Engineer: The target is a glutaredoxin domain-containing protein from Rhodospirillales: MLVELYARKDCVFCGKVRAWFARHQIPYIEHTVSGVDDFARMQERLPGARSIPQVVIDDHLIGGLDTLLRYEGPLLERLKGPTPPLDAAPAASPSS

The starting nanobody, numbered sequentially along its chain, is: EVQLVESGGGLVQAGGSLRLSCVASGITLSPYHNAWYRQPPGNERDWVATILLDVTDYADSVKGRFTVSRDNAKNTLYLQMNSLEPEDTATYYCWDHQRGIWGQGTLVTVSS

This is the structural model for those sequences.
């Protein structure tokens, strides 16, 4: 399972997401968004992303800090579950 | 053209049931984060239900009566609405979070 974070270094909400990942020992890849071009590249991949931070799991946009906190239990269960779904190779469309 | 199309709305008596569908065309519906919202006459859109990963979540006013589901093979999001009340009268919209797009809406009218 691949976890990605779109974030900026001096962003308070981004720092809270990083702390959440660290607290729950979730490894992730960070993409720096430090200007208009970086933001546009994020939106080209993820048209629904209108701010930072944004969390992506297996190429699918989950949301920002408020989504992480609201769905913390289910997200942790998915990310730390003892067995991934039987079709661990994702059936998700590569066209997205 | 990329769009979401809701259907299944109509007039129903209080206590009745309806099943709404939202079919995506021009895109594959996101398999992770989708939602239903509703706009009562003369009011703002209110959140109704979310499906995120394998988990569903509901507004308190519909909890226990409405069920959101997704059929990825049919590229369709559903909302099963049971025990309908006049307060459920609204235009219902589906939302695809990854694409940031709304459907055009389907009207549900619940009469007493």
């Amino acid at each position: 399972m691949l976890v990605e974070l779109y974030a900026r270094k001096d962003c308070v909400f981004c720092g809270k997401v990083r702390a959440w990942f660290a607290r729950h020992q979730i490894p992730y890849i960070e993409h720096t968004v430090s200007g208009v071009d970086d933001f546009a590249r994020m939106q080209e991949r993820l048209p629904g992303a209108r701010s930072i931070p944004q969390v992506v799991i297996d190429d699918h946009l989950i949301g920002g800090l408020d989504t992480l906190l609201r769905y913390e239990g289910p997200l942790l269960e998915r990310l730390k579950g003892p067995t991934p779904p039987l079709d661990a190779a994702p059936a998700a469309s590569p066209s997205s | 053209e990329v769009q979401l199309v809701e259907s299944g709305g109509g007039l129903v008596q209080a206590g009745g049931s309806l099943r709404l569908s939202c079919v995506a065309s021009g895109i594959t519906l996101s398999p992770y984060h989708n939602a239903w919202y509703r706009q009562p006459p003369g009011n703002e859109r209110d959140w109704v239900a979310t499906i995120l990963l394998d988990v569903t979540d509901y507004a308190d006013s519909v909890k226990g009566r409405f069920t959101v589901s997704r059929d990825n093979a049919k590229n369709t999001l559903y909302l099963q609405m049971n025990s309908l009340e006049p307060e459920d009268t609204a235009t219902y919209y589906c939302w695809d979070h990854q694409r940031g797009i709304w459907g055009q809406g389907t009207l549900v009218t619940v009469s007493s």

Analyst: All structures and outcomes here are computed rather than measured, with each effect judged by comparing predicted interfaces.

Engineer: What happens with Q98E and R99K in the binder's CDR3?

Analyst: This candidate is predicted to bind better and becomes the reference. Like the glutamine, E98 hydrogen-bonds to the backbone of target G48 and L61, and it adds a hydrogen bond to target H60. Binder Y32 also gains one to the backbone of target I57. Position 99 only grazes the target either way, so E98 seems the likelier contributor, though neither change is tested alone.

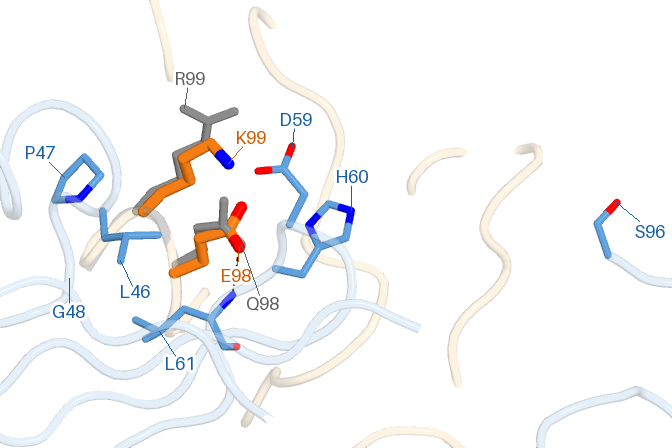
Q98E and R99K near target G48, H60 and L61, with old side chains gray, new ones orange and target residues blue. In every panel, a dashed line is a polar contact in that particular model; a bond that most other predictions lack is treated as absent in the text.

Engineer: How about Y32W and H33Y in CDR1, with H97L in CDR3?

Analyst: Predicted binding is about the same, so the reference stays. W32 gives up the tyrosine's hydrogen bonds to target I57 and R78 but reaches target L75. L97 extends from target L61 to I62, while Y33 loses the histidine's bond to the I62 backbone. Added hydrophobic contact may be offsetting lost polar contact.

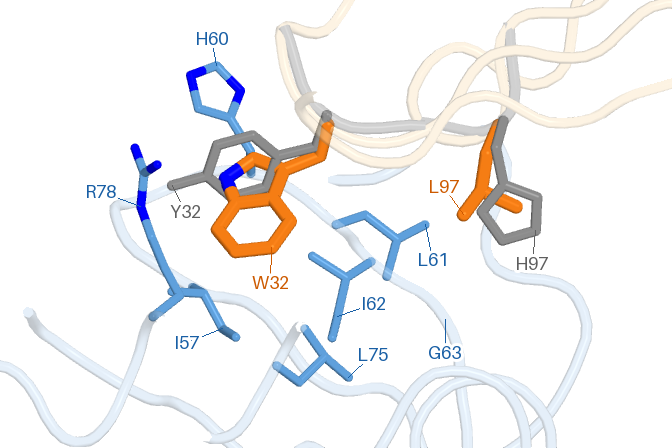
Y32W and H97L beside target I57, H60, L61, I62 and L75.

Engineer: And L52I in CDR2, together with H97Q?

Analyst: That pair is predicted to bind worse. Binder L52 lies against target I62, Y71 and L75, whereas isoleucine, which branches closer to the backbone, retains only Y71. Q97 merely brushes target L61, where the histidine rests firmly. Both changes thin the packing, and either could be responsible.

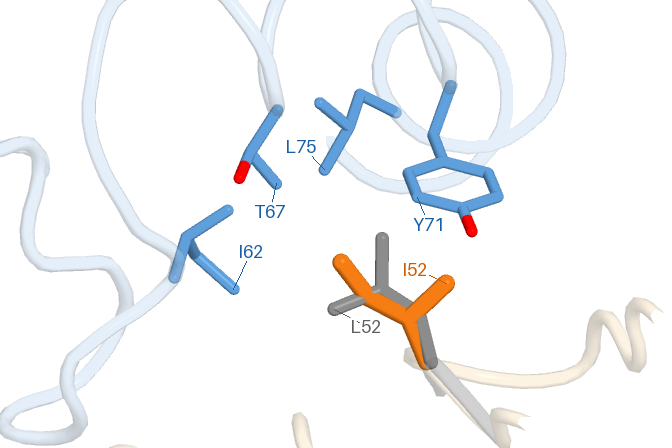
L52I with target I62, T67, Y71 and L75.

Engineer: What about T50S and D57I in CDR2, plus H97N?

Analyst: The candidate is predicted to bind far worse, and it has no reliable placement on the target. In the reference, binder D57 forms a salt bridge with target R70 and a hydrogen bond to Y71, and isoleucine can make neither. That is a plausible cause, but the binder's side chains at 50 and 97, near target Y71 and L61, also shrink.

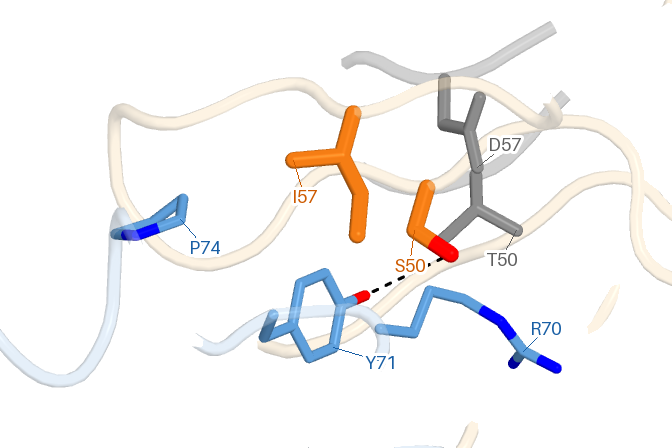
D57I and T50S near target R70, Y71 and P74.

Engineer: Suppose CDR3 takes E98L and K99N.

Analyst: Far worse binding is predicted. L98 keeps the backbone bond to target G48 and touches L46, but loses the glutamate's hold on target H60 and L61. Binder Y32 also loses contact with target I57 and I62. N99 is as peripheral as the lysine, so I suspect the missing polar group at 98.

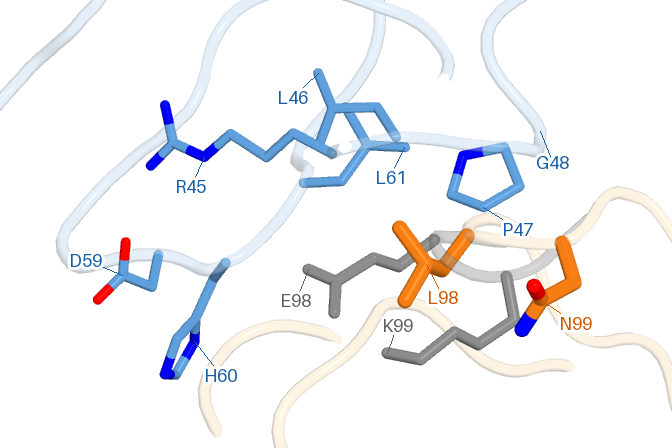
E98L and K99N near target L46, G48, H60 and L61.

Engineer: What do L52D and L53G do in CDR2?

Analyst: They are predicted to make binding far worse, leaving no dependable model of the complex. Aspartate brings a charge to where binder L52 meets target I62, Y71 and L75, and glycine removes the side chain that leans on target R78. Burying a charge and stripping away packing could each be costly.

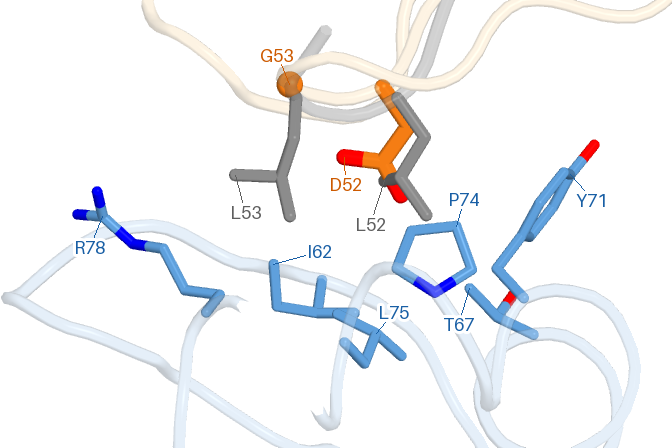
L52D and L53G, laid onto the earlier design's pose, near target I62, Y71, L75 and R78.

Engineer: How does CDR1 fare with P31L and Y32F?

Analyst: This one is predicted to bind worse. Binder P31 rests on target H60, but leucine finds no lasting contact. F32 stays against target H60, I62 and R78, yet it loses I57 and, lacking a hydroxyl, makes neither of the tyrosine's hydrogen bonds. Losing proline's rigidity might matter too.

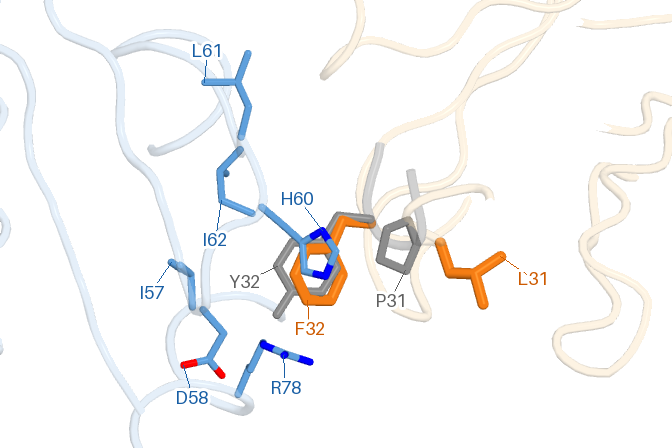
Y32F and P31L beside target I57, H60, I62 and R78.

Engineer: What if Y32W and H97L are combined with L52F?

Analyst: The combination is predicted to bind better, and it becomes the reference. W32 spreads across target M1, I57, H60, I62, L75 and R78. F52 keeps the leucine's partners and adds target T67, L97 covers target L61 and I62, and binder T50 settles against target Y71. Larger rings seem to fill the hydrophobic surface between the target's strands and helix. The earlier candidate with W32 and L97 also carried H33Y, so the gain cannot be assigned to F52 alone.

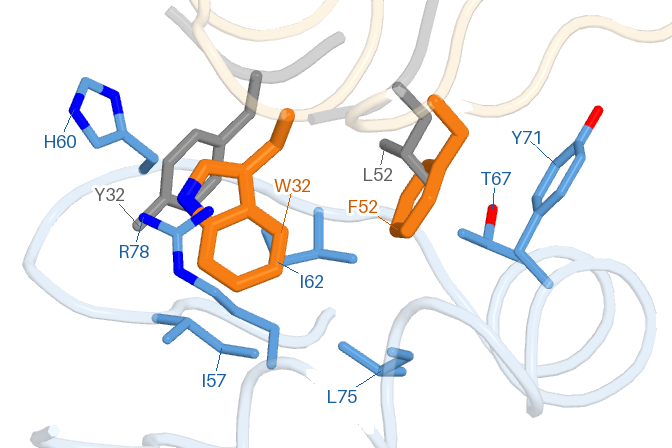
Y32W and L52F with target I57, H60, I62, T67, Y71, L75 and R78.

Engineer: What does H33K do by itself?

Analyst: It is predicted to bind better still, and K33 is carried into the reference. The histidine's hydrogen bond to the backbone of target I62 is exchanged for one to target T67, and binder F52 gains contact with target P74. A long, flexible donor may suit this spot by reaching the helix while leaving the neighboring ring room to settle.

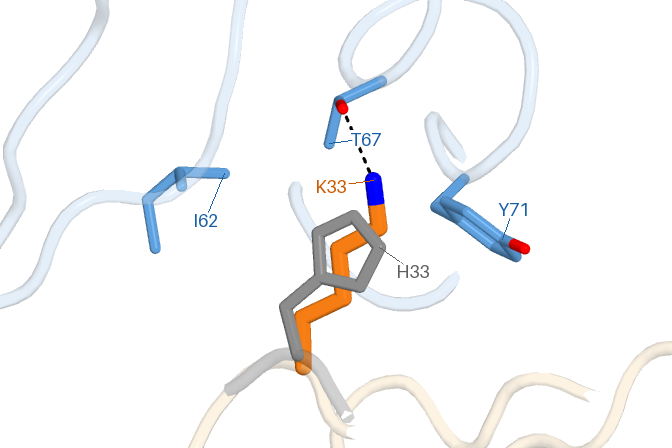
H33K near target I62, T67 and Y71.

Engineer: And W32N in CDR1?

Analyst: Predicted binding is far worse. Of the broad patch under the tryptophan, asparagine only skims target H60. Binder L53 picks up target L75, but binder F52 loses target P74 and binder D57 loses target Y71. As this is a lone change, it suggests that the big ring also steadies CDR2's contacts.

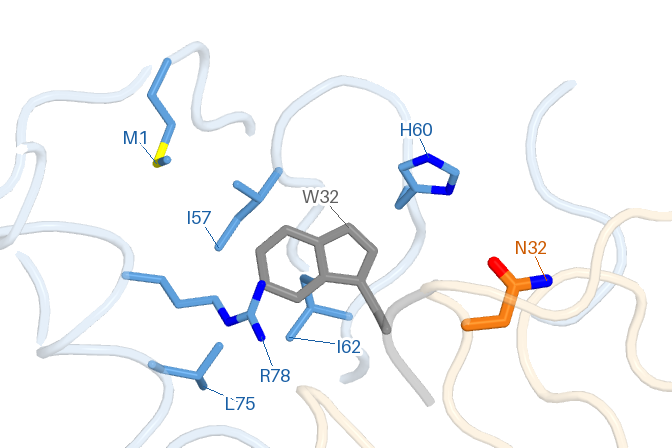
W32N with target M1, I57, H60, I62, L75 and R78.

Engineer: How about P31F, F52I and D57F together?

Analyst: That candidate is predicted to bind far worse, with no trustworthy binding arrangement. It removes the proline on target H60, the ring spanning target I62 and the helix, and the charge paired with target R70. Adding aromatic rings elsewhere apparently does not compensate, though the individual costs cannot be separated.

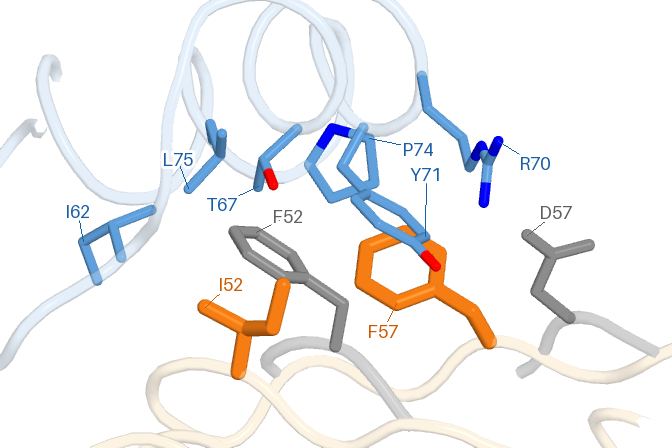
F52I and D57F near target I62, R70, Y71, P74 and L75.

Engineer: What about an aspartate in CDR1, W32D?

Analyst: It is predicted to bind far worse, and no convincing complex emerges. Although target R78 is nearby and could in principle pair with an acid, the tryptophan also covers target I57, I62 and L75. A short, charged side chain is probably a poor match for those greasy neighbors.

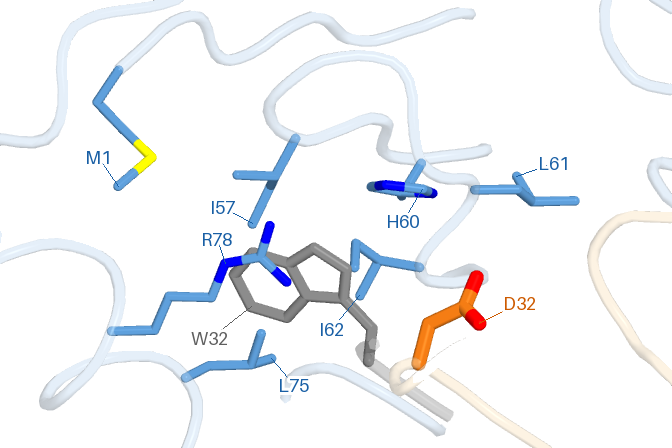
W32D beside target I57, H60, I62, L75 and R78.

Engineer: And a leucine there, W32L?

Analyst: This too is predicted to bind far worse. L32 still meets target I57, H60 and I62, but lets go of M1, L75 and R78, and binder F52 loses target P74. Being hydrophobic seems insufficient here: the site appears to need a broad ring that spans from strand to helix.

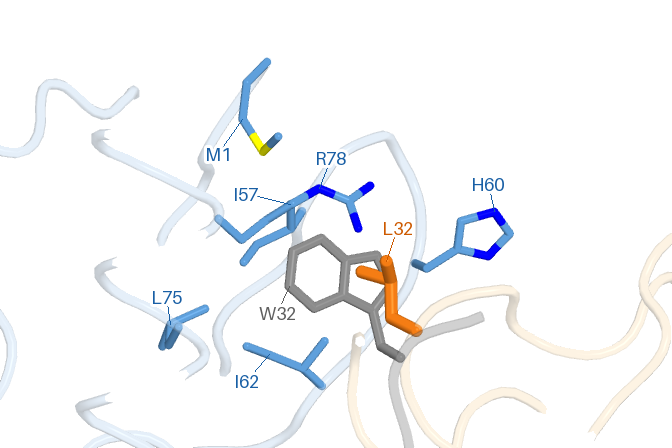
W32L with target M1, I57, H60, I62, L75 and R78.

Engineer: What comes of F52R in CDR2?

Analyst: The prediction is far worse binding, without a credible docked position. The phenylalanine nestles among target I62, T67, Y71, P74 and L75. Arginine is long enough, but would bring a positive charge into that largely nonpolar site, close to target R70. With the aspartate candidate, this hints that either charge is unwelcome at 52.

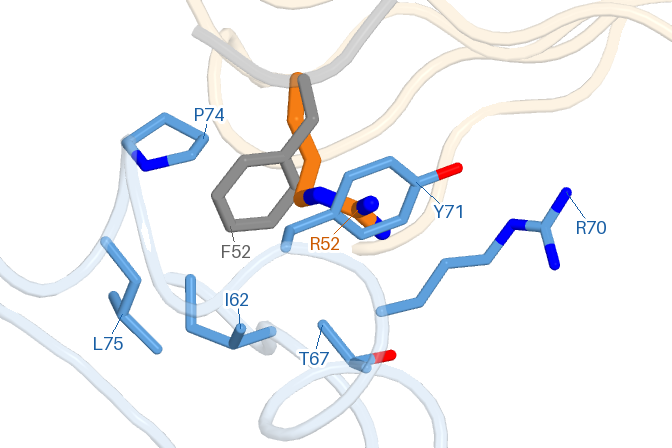
F52R, laid onto the earlier design's pose, near target I62, R70, Y71, P74 and L75.

Engineer: How do K33L in CDR1 and V55I in CDR2 compare?

Analyst: Together they are predicted to bind worse. L33 cannot hydrogen-bond to target T67 and only brushes I62 and Y71, while I55 sits on target P74 just as valine does. Binder F52 loses target I62 and P74, though binder K99 gains target P47. The lost donor at 33 looks the likelier cause.

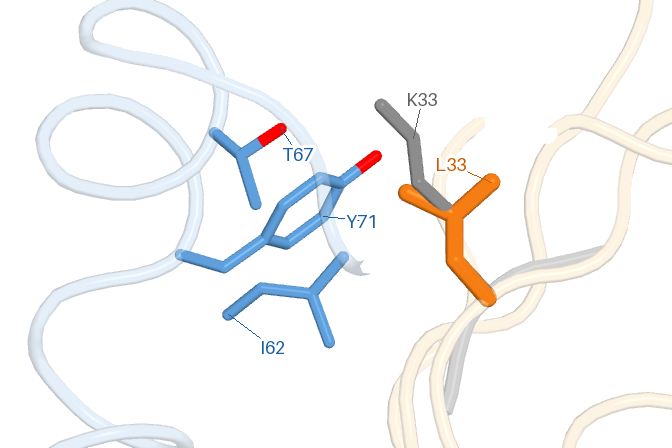
K33L near target I62, T67 and Y71.

Engineer: What about D57Y in CDR2 with E98V in CDR3?

Analyst: The pair is predicted to bind far worse. Binder Y57 still lies against target Y71, but the hydrogen bond to it and the salt bridge to R70 are gone. V98 keeps only the backbone bond to target G48, losing L61. Binder K33 gains contact with target Y71, which apparently cannot make up for removing both acids.

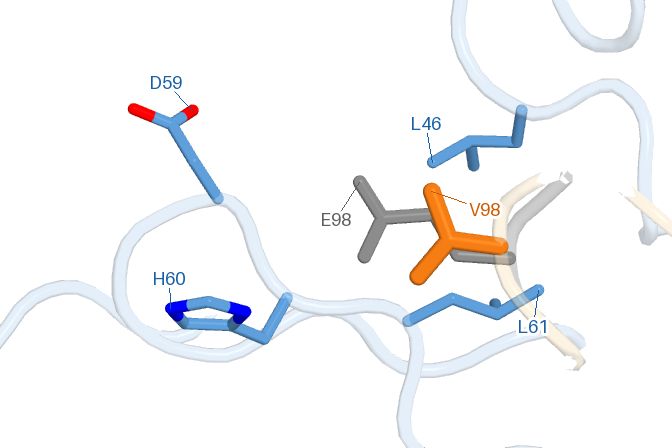
E98V near target L46, D59, H60 and L61.

Engineer: And P31V in CDR1 with V55T in CDR2?

Analyst: Binding is predicted to be far worse. V31 hardly reaches target H60, where the proline sits closely, while T55 still contacts target P74. Binder E98 gains contact with target H60 but loses its bond to the L61 backbone, binder W32 loses target M1, and binder F52 loses target P74. The local differences don't explain so large a drop, though a looser CDR1 might.

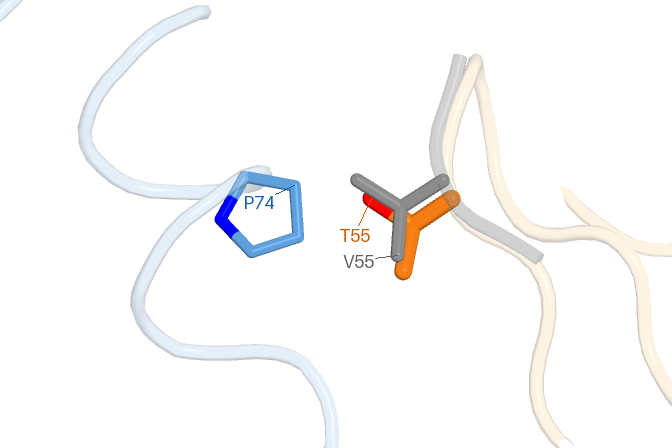
V55T beside target P74.

Engineer: Which design comes out best overall?

Analyst: The reference carrying Y32W, H33K, L52F, H97L, Q98E and R99K is predicted to bind far better than the start, with a confidently modelled interface. Its sequence is: EVQLVESGGGLVQAGGSLRLSCVASGITLSPWKNAWYRQPPGNERDWVATIFLDVTDYADSVKGRFTVSRDNAKNTLYLQMNSLEPEDTATYYCWDLEKGIWGQGTLVTVSS

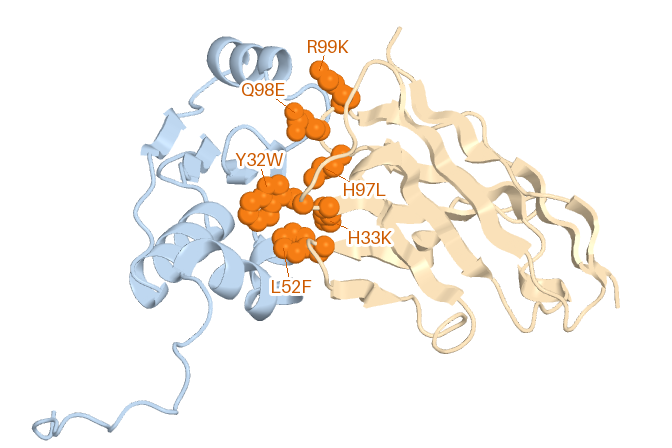
The whole final complex, with the target pale blue, the binder pale orange and side chains that differ from the start as orange spheres.

Engineer: So what does this target want from a binder?

Analyst: The predictions favor a hydrophobic, aromatic center. Binder W32 spans target I57, H60, I62, L75 and R78, and binder F52 bridges target I62 and the helix around Y71. Binder L97 extends that cover over target L61 and I62, while binder L53 and V55 rest against target P74.

Around that center they favor specific polar partners: a donor such as binder K33 for target T67, an acid at binder 57 for target R70 and Y71, and binder E98 bonding to the backbone of target G48 and L61. Proline at binder 31 also seems worth keeping against target H60. The evidence is firmest for 32, 33 and 52, which are each changed alone.

The predictions argue against small or charged side chains at 32, a charge or an isoleucine at 52, and trading the polar groups at 33, 57 and 98 for hydrophobic bulk.